The starting design was a 115-residue nanobody against PqqD, the pyrroloquinoline quinone biosynthesis peptide chaperone from Hyphomicrobiales. All structures here were computed, and every binding outcome is a prediction drawn from them, not a measurement.

Target: MTGIADDVVPKFPHGVRFREDKARGTFILVAPERIFQADEVSVEILKRIDGKTRFDDLLAALAFVFTADLSVIRPDVESFLLDLQGKQMVEL

Starting nanobody: QLQLVESGGGLVQAGGSMRLSCAASRNIFLYTVGWHRQAPGKQRELVAKILLEDTDYADSVKGRFTISRDNTKNTVYLQMNSLKVEDTAVYYCAARLSALGRAYWGQGTQVTVSS

Predicted starting complex, target first:
């Protein structure tokens, strides 16, 4: 696995969605049989999964938000998305 | 693969101080890093965690322990002050990328607080 190509457009599969839990003031990732609380880093990544944004553009936005070089964050963001893909919670 | 190595443990008198280090084999900038401890006969418990600039502590250590990170050294520290005998435990460093990712654990370092 060499990573995620720049022109890939991540999207949530059917039955998976990212939303605010207004009762708790937090964000969650909802899947058919489970709900996951999103930490600060997860929120920034997940909110940019809209089925319209290329991976390279998503990385650029995250580099700005985290005030970090693309090369620093790319491996981590790739690992995050590939883990989700393995759990069938994102399509790449 | 991410490897974590703890160091800095040992024997210390009650009231004393000690600093633990958790060295990562690569950049863990976006990882949540936590210190956990396990005393004999007890369950492993979270002591402190850090994500970016945000820190969180178990009630039993608030005001005495400080977690910090140095991203240029890929290292997370636990500064332990005003140590008590009940702080005696094996301390483990753990890192994970989000609540959905796998956790990586170090081997642990023994902290023994004598009266």
């Amino acid at each position: 696995m060499t990573g995620i190509a720049d022109d890939v457009v991540p999207k949530f599969p059917h039955g998976v969605r990212f939303r605010e839990d207004k009762a708790r003031g937090t964000f969650i990732l909802v899947a058919p049989e489970r709900i996951f609380q999103a930490d600060e880093v997860s929120v920034e990544i997940l909110k940019r999964i809209d089925g319209k944004t290329r991976f390279d553009d998503l990385l650029a936005a995250l580099a700005f938000v985290f005030t970090a070089d693309l090369s620093v964050i790319r491996p981590d963001v790739e690992s995050f998305l590939l883990d989700l893909q393995g759990k069938q919670m994102v399509e790449l | 693969q991410l490897q974590l190595v703890e160091s800095g443990g040992g024997l210390v008198q009650a009231g004393g101080s000690m600093r633990l280090s958790c060295a990562a084999s690569r950049n863990i900038f976006l990882y949540t890093v936590g210190w956990h401890r396990q005393a004999p006969g007890k369950q492993r418990e979270l002591v402190a965690k850090i994500l970016l600039e945000d820190t969180d502590y178990a009630d039993s250590v608030k005001g005495r322990f400080t977690i910090s990170r140095d991203n240029t050294k890929n290292t997370v520290y636990l500064q332990m002050n005003s140590l008590k005998v009940e702080d005696t435990a094996v301390y483990y460093c753990a890192a994970r990328l989000s609540a959905l990712g796998r956790a990586y654990w170090g081997q642990g370092t023994q902290v023994t607080v004598s009266s």

Numbering is sequential along each chain and follows no antibody scheme. The nanobody sat mainly against the target's helices. In CDR1, R26 formed a salt bridge with target D76, while F29, L30 and Y31 covered a patch including target F66, I73 and D76. In CDR2, L51 and L52 lay over target D39, E40 and V41. CDR3 reached target F36, F80 and L84.

## Mutant 1: L30Y

Binder L30 rested against target V41, F66, I73 and D76. Replacing it with tyrosine was predicted to impair binding severely. The mutant could not be placed reliably, so its contacts were unknown. The larger ring may not have fitted with the nanobody seated as it was.

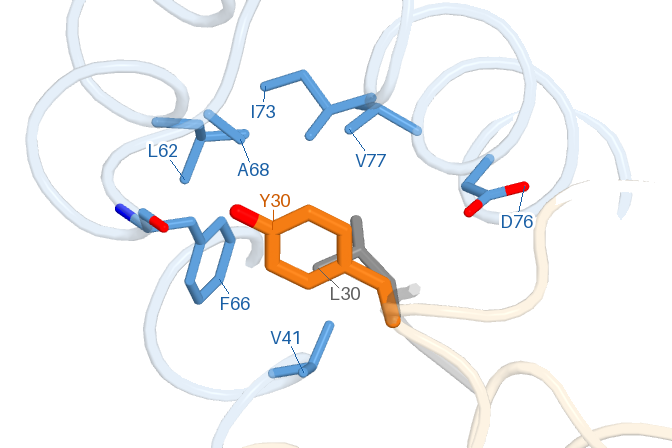
L30Y is laid onto the earlier pose, with the old side chain gray, the new one orange and target residues, including V41, F66, I73 and D76, blue. Dashes in these pictures mark polar contacts in a single prediction; a bond that most other predictions lack is treated as absent in the text.

## Mutant 2: L51R

Binder L51, which touched target D39 and V41, became a positively charged arginine. The mutant was inferior by the score and had no dependable pose. Nearby acidic residues were apparently not enough to make a long, charged side chain suitable here.

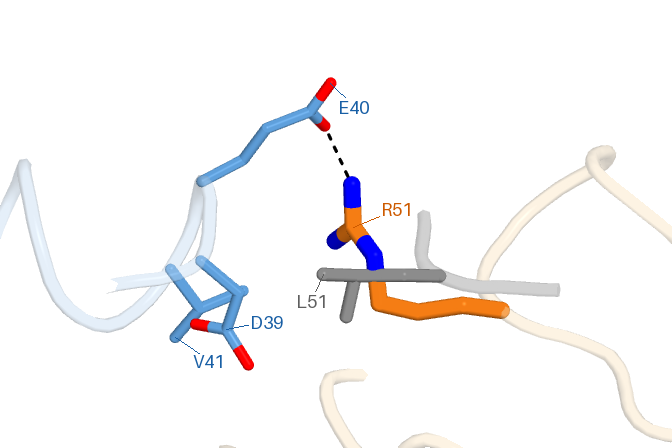
L51R is shown beside target D39, E40 and V41.

## Mutant 3: L100Y

In CDR3, L100 contacted target F36 and L84, and its backbone hydrogen-bonded to target K87. Tyrosine left predicted binding about the same. The ring kept those contacts and also reached target L29 and F80, but the cost of putting a hydroxyl in nonpolar surroundings may have offset the extra packing.

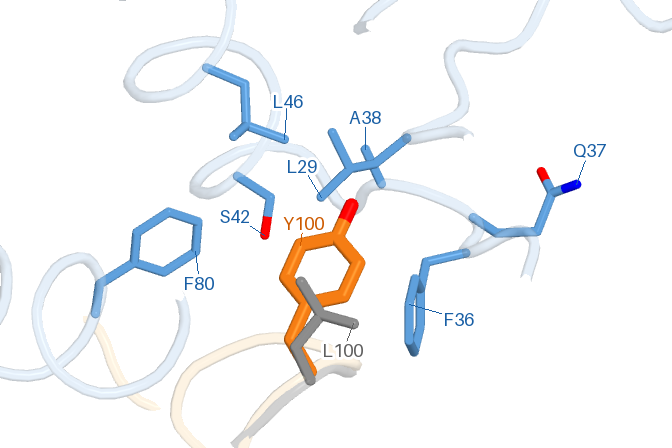
L100Y is shown with target L29, F36, L46 and F80.

## Mutant 4: Y31I+L100W

Binder Y31 lay against target D76, and binder L100 against target F36 and L84. With isoleucine and tryptophan in their places, the modelled interface deteriorated.

I31 still touched target D76, and W100 spread onto target L29, A38, S42, F80 and K87. Binder R26 also gained contacts with target P75 and S79. These additions did not explain the decline, and neither mutation could be blamed alone. The starting design remained the best design so far.

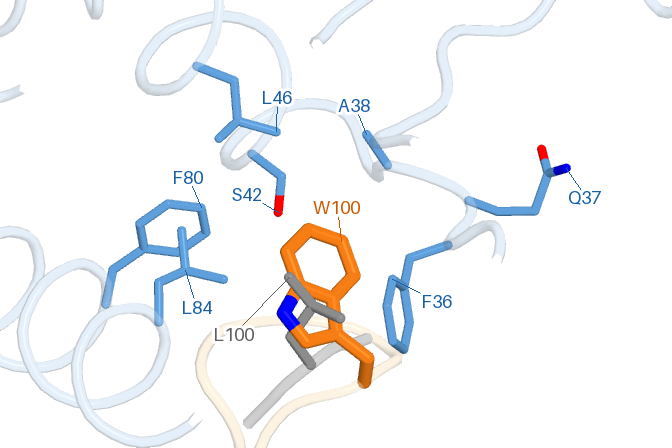
L100W is shown among target F36, A38, S42, F80 and L84.

## Mutant 5: S98G+L100Y

This mutant removed the side chain of binder S98, which touched target F80, and again put tyrosine in place of the leucine by target F36 and L84. It was more likely to bind, by the model, and became the best design so far.

G98 only grazed target D39, S42 and F80, while Y100 contacted target L29, F36, S42, L46, F80 and L84. Since L100Y alone had been neutral, the gain pointed to S98G, at least alongside tyrosine. Glycine's small size and backbone freedom may have let the loop settle better.

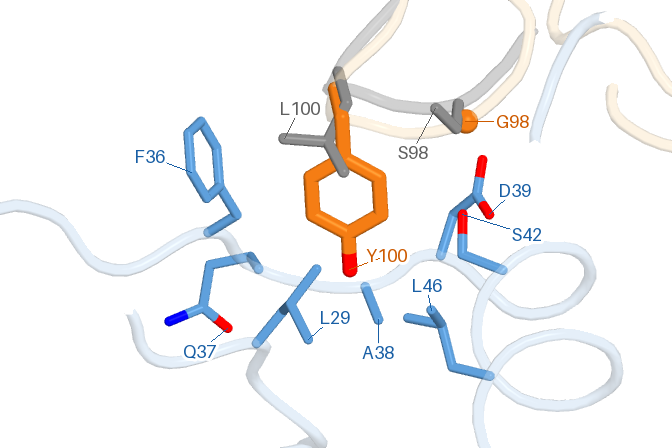
S98G+L100Y is shown with target L29, F36, D39, S42 and L46.

## Mutant 6: Y100F

Binder Y100 sat among mostly nonpolar residues but also touched target S42. Removing its hydroxyl was predicted to improve binding, and F100 was carried forward with G98. Phenylalanine lost the contact with target S42 and kept the rest, including the backbone hydrogen bond to target K87. A purely hydrocarbon ring probably suited this hydrophobic patch better.

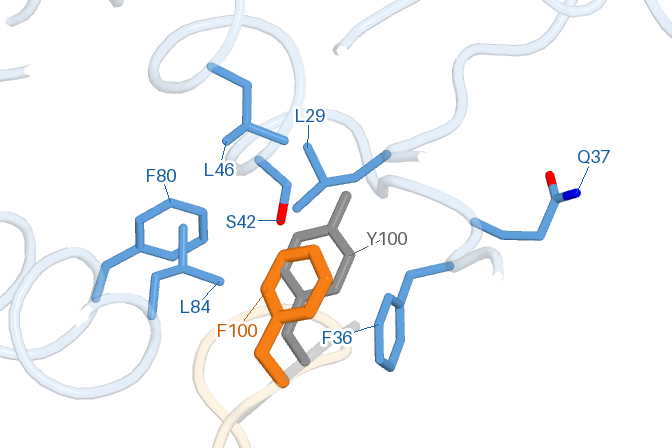
Y100F is shown amid target L29, F36, S42, L46, F80 and L84.

## Mutant 7: F100I

The ring of binder F100 met target L29, F36, L46, F80 and L84. Isoleucine in its place was inferior by the score. It no longer reached target L29 or L46, and the backbone bond to target K87 disappeared. The shorter, branched side chain probably filled the site less well despite being hydrophobic.

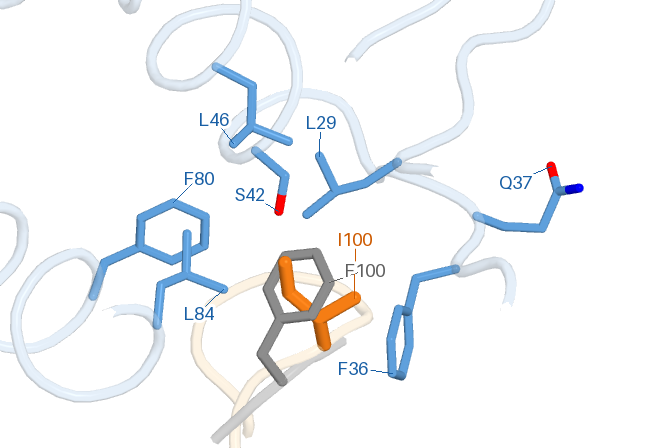
I100 from F100I is shown with target L29, F36, L46, F80 and L84.

## Mutant 8: L52T+G98L

Binder L52, lying on target E40, V41 and F66, became threonine, while G98, which skimmed target D39, S42 and F80, became leucine. By the model, this mutant was far less likely to bind, and no trustworthy pose emerged. Lost packing at position 52, crowding at 98 or both could have been responsible.

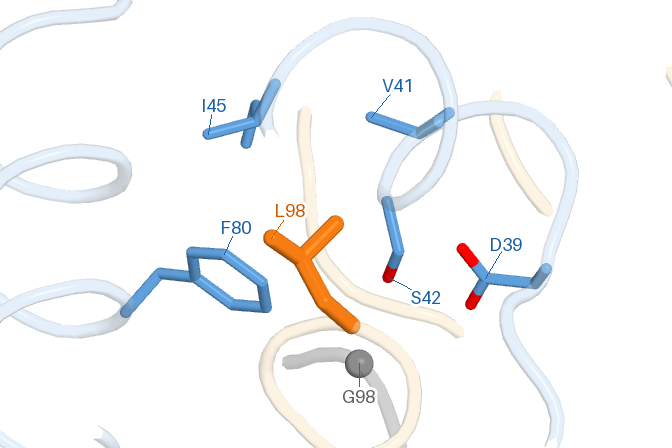
G98L is shown near target D39, V41, S42, I45 and F80.

## Mutant 9: L30I+F100L

Binder L30 touched target V41, F66, I73 and D76, while F100 occupied the patch around target F36 and F80. Changing them to isoleucine and leucine was predicted to impair binding greatly. The placement was too uncertain to read contacts from, and the two effects could not be separated. Both positions stayed hydrophobic, which suggested that shape mattered.

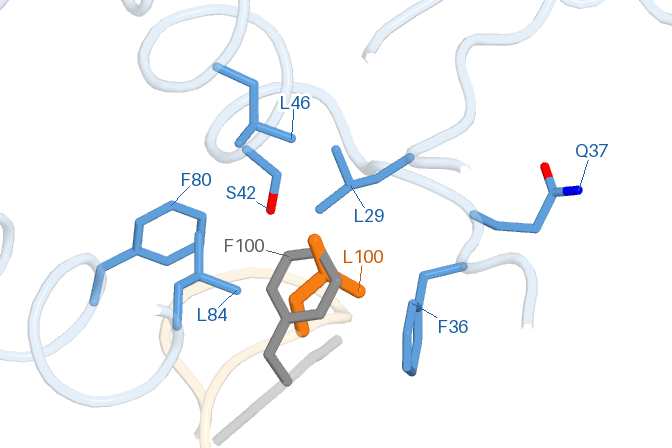
F100L is shown facing target L29, F36, L46, F80 and L84.

## Mutant 10: L51E

Glutamate replaced binder L51, the leucine against target D39 and V41. The modelled interface deteriorated. E51 hydrogen-bonded to the backbone of target E40 and V41, but brought its negative charge close to target D39 and E40. Repulsion may have outweighed the new bonds, although arginine's earlier result suggested a broader preference for an uncharged side chain.

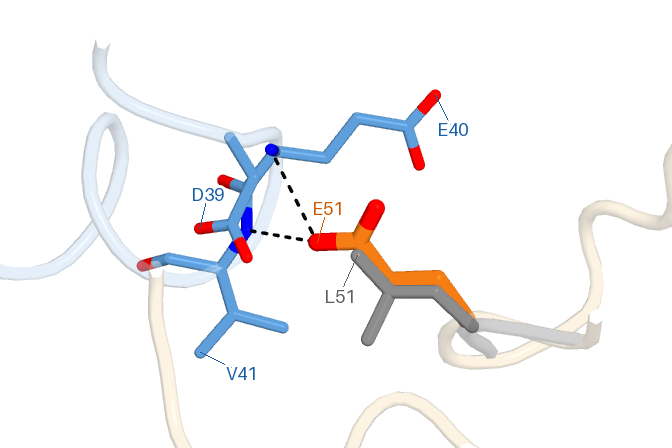
L51E is shown next to target D39, E40 and V41.

## Mutant 11: L30Y

Tyrosine was tried again at binder position 30, now with G98 and F100 present. The leucine still touched target V41, F66, I73 and D76, with a backbone hydrogen bond to the last. The mutant was far superior by the score and became the best design so far.

The nanobody shifted, leaving Y30 against target V41 and F66. Binder Y31 gained a hydrogen bond to target D76, binder R26 reached target V72, and binder L97 met target V41. Binder N27 lost its bond to the backbone of target V72, and binder F29 left target A68 and V72. The same mutation had fared very badly in the starting design, so the CDR3 changes probably allowed a pose that could accommodate the ring.

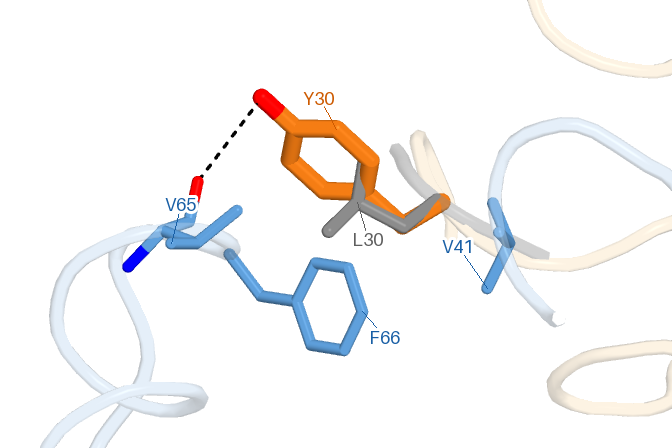
L30Y is shown with target V41, V65 and F66, the old binder laid onto the new pose.

## Mutant 12: L51I+R102H

Binder L51 contacted target D39 and V41, and binder R102 bonded through its backbone to target S79. Isoleucine and histidine made no appreciable difference by the score and were not kept.

Both preserved the old contacts, as might be expected of a similar nonpolar side chain and a bond made by the backbone. New contacts from binder L52, L97 and A99 to target V41, I45 and D39, respectively, brought no clear benefit.

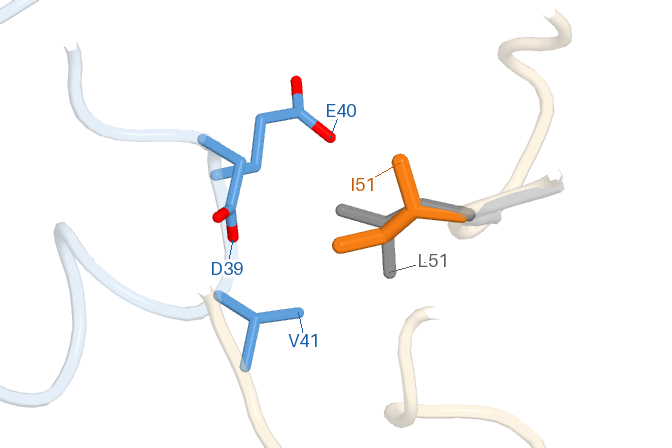
L51I is shown alongside target D39, E40 and V41.

## Mutant 13: F100E

In the shifted pose, binder F100 lay against target F36, F80, D83, L84 and K87. Glutamate made the nanobody less likely to bind, by the model. E100 formed a salt bridge with target K87, but sat near the like charge of target D83 and still touched target F36, F80 and L84. The bridge probably could not repay the cost of placing a charge there.

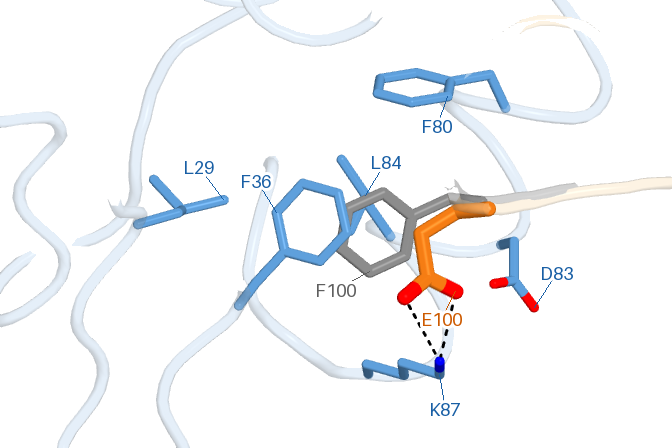
F100E is shown with target F36, F80, D83, L84 and K87.

## Mutant 14: A99N

Binder A99 made a backbone hydrogen bond to target S42. With asparagine, predicted binding was essentially unchanged, so alanine stayed. N99 added hydrogen bonds to target Q37, D39 and S42, while binder F100 lost contact with target D83 and K87. That loss, or the cost of stripping water from the amide, may have cancelled the gains.

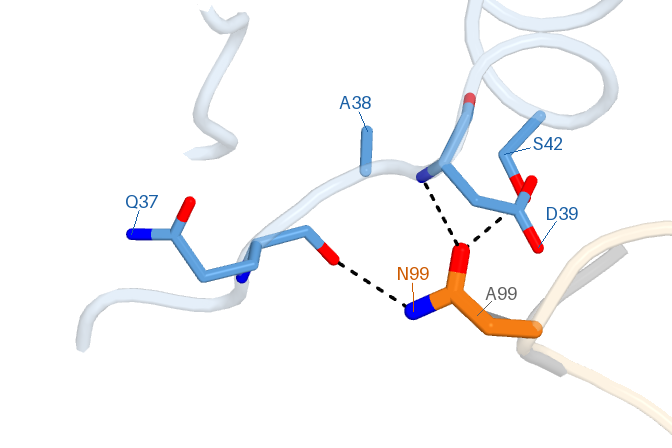
A99N is shown beside target Q37, A38, D39 and S42.

## Mutant 15: L52F

Binder L52, by now touching only target E40, became phenylalanine. The modelled interface deteriorated sharply. F52 added a contact with target V41, and binder L97 and A99 gained contacts with target V77 and D39. However, binder Y30 lost target V41, and binder F100 lost target D83 and K87. The new ring may have displaced Y30 from a more valuable contact.

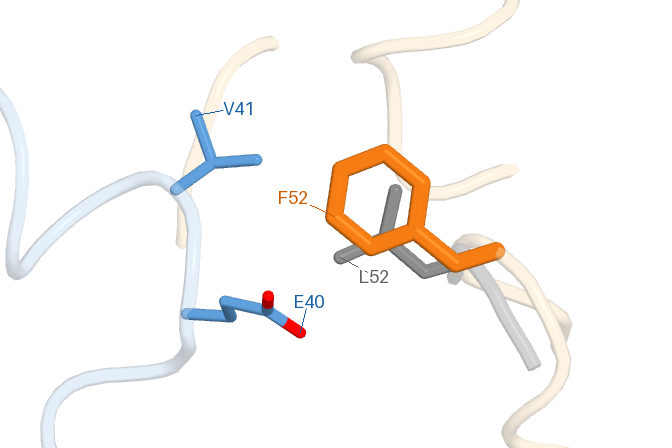
L52F is shown with target E40 and V41.

## Mutant 16: G98Y

Binder G98 made only glancing contact with target D39, V41, S42 and F80. Tyrosine here was predicted to impair binding heavily, and the mutant could not be positioned with confidence. There was probably no room for a ring, or the loop needed glycine's flexibility.

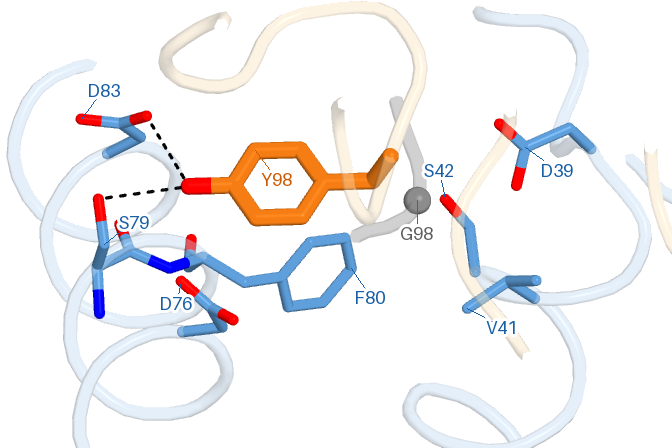
G98Y is shown among target D39, V41, S42, D76, S79, F80 and D83.

## The final design and what the target favored

The overall best was mutant 11, which carried L30Y+S98G+L100F relative to the start. It was far superior to the starting design by the score, and its interface was predicted with confidence.

Final nanobody: QLQLVESGGGLVQAGGSMRLSCAASRNIFYYTVGWHRQAPGKQRELVAKILLEDTDYADSVKGRFTISRDNTKNTVYLQMNSLKVEDTAVYYCAARLGAFGRAYWGQGTQVTVSS

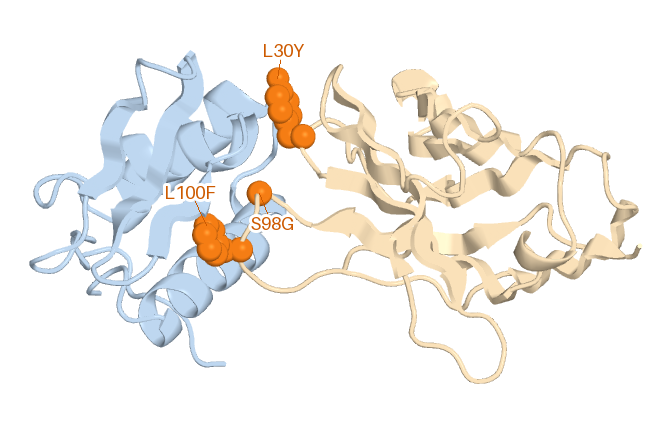
The whole final complex is shown with the target pale blue, the binder pale orange and the side chains changed by L30Y+S98G+L100F as orange spheres.

The predictions favored aromatic anchors in CDR1 and CDR3. At binder position 100, phenylalanine best suited the hydrophobic patch of target F36, F80 and L84. At binder position 30, tyrosine suited target V41 and F66, but only in the design that already had G98 and F100. Glycine was preferred at 98, and a medium-sized aliphatic side chain at 51 and 52, beside target D39 to V41.

Around these, binder L97 packed against target V41, F66 and D76. Binder R26, Y31 and Y104 made polar contacts with target D76, and the backbone of binder A99, G101 and R102 bonded to target S42, D83 and S79, though the importance of these supports was largely untested.

The predictions argued against either charge at binder position 51, an aromatic ring at 52, bulk at 98, and isoleucine or glutamate at 100. They favored a well-fitted nonpolar core over added hydrogen bonds or salt bridges alone.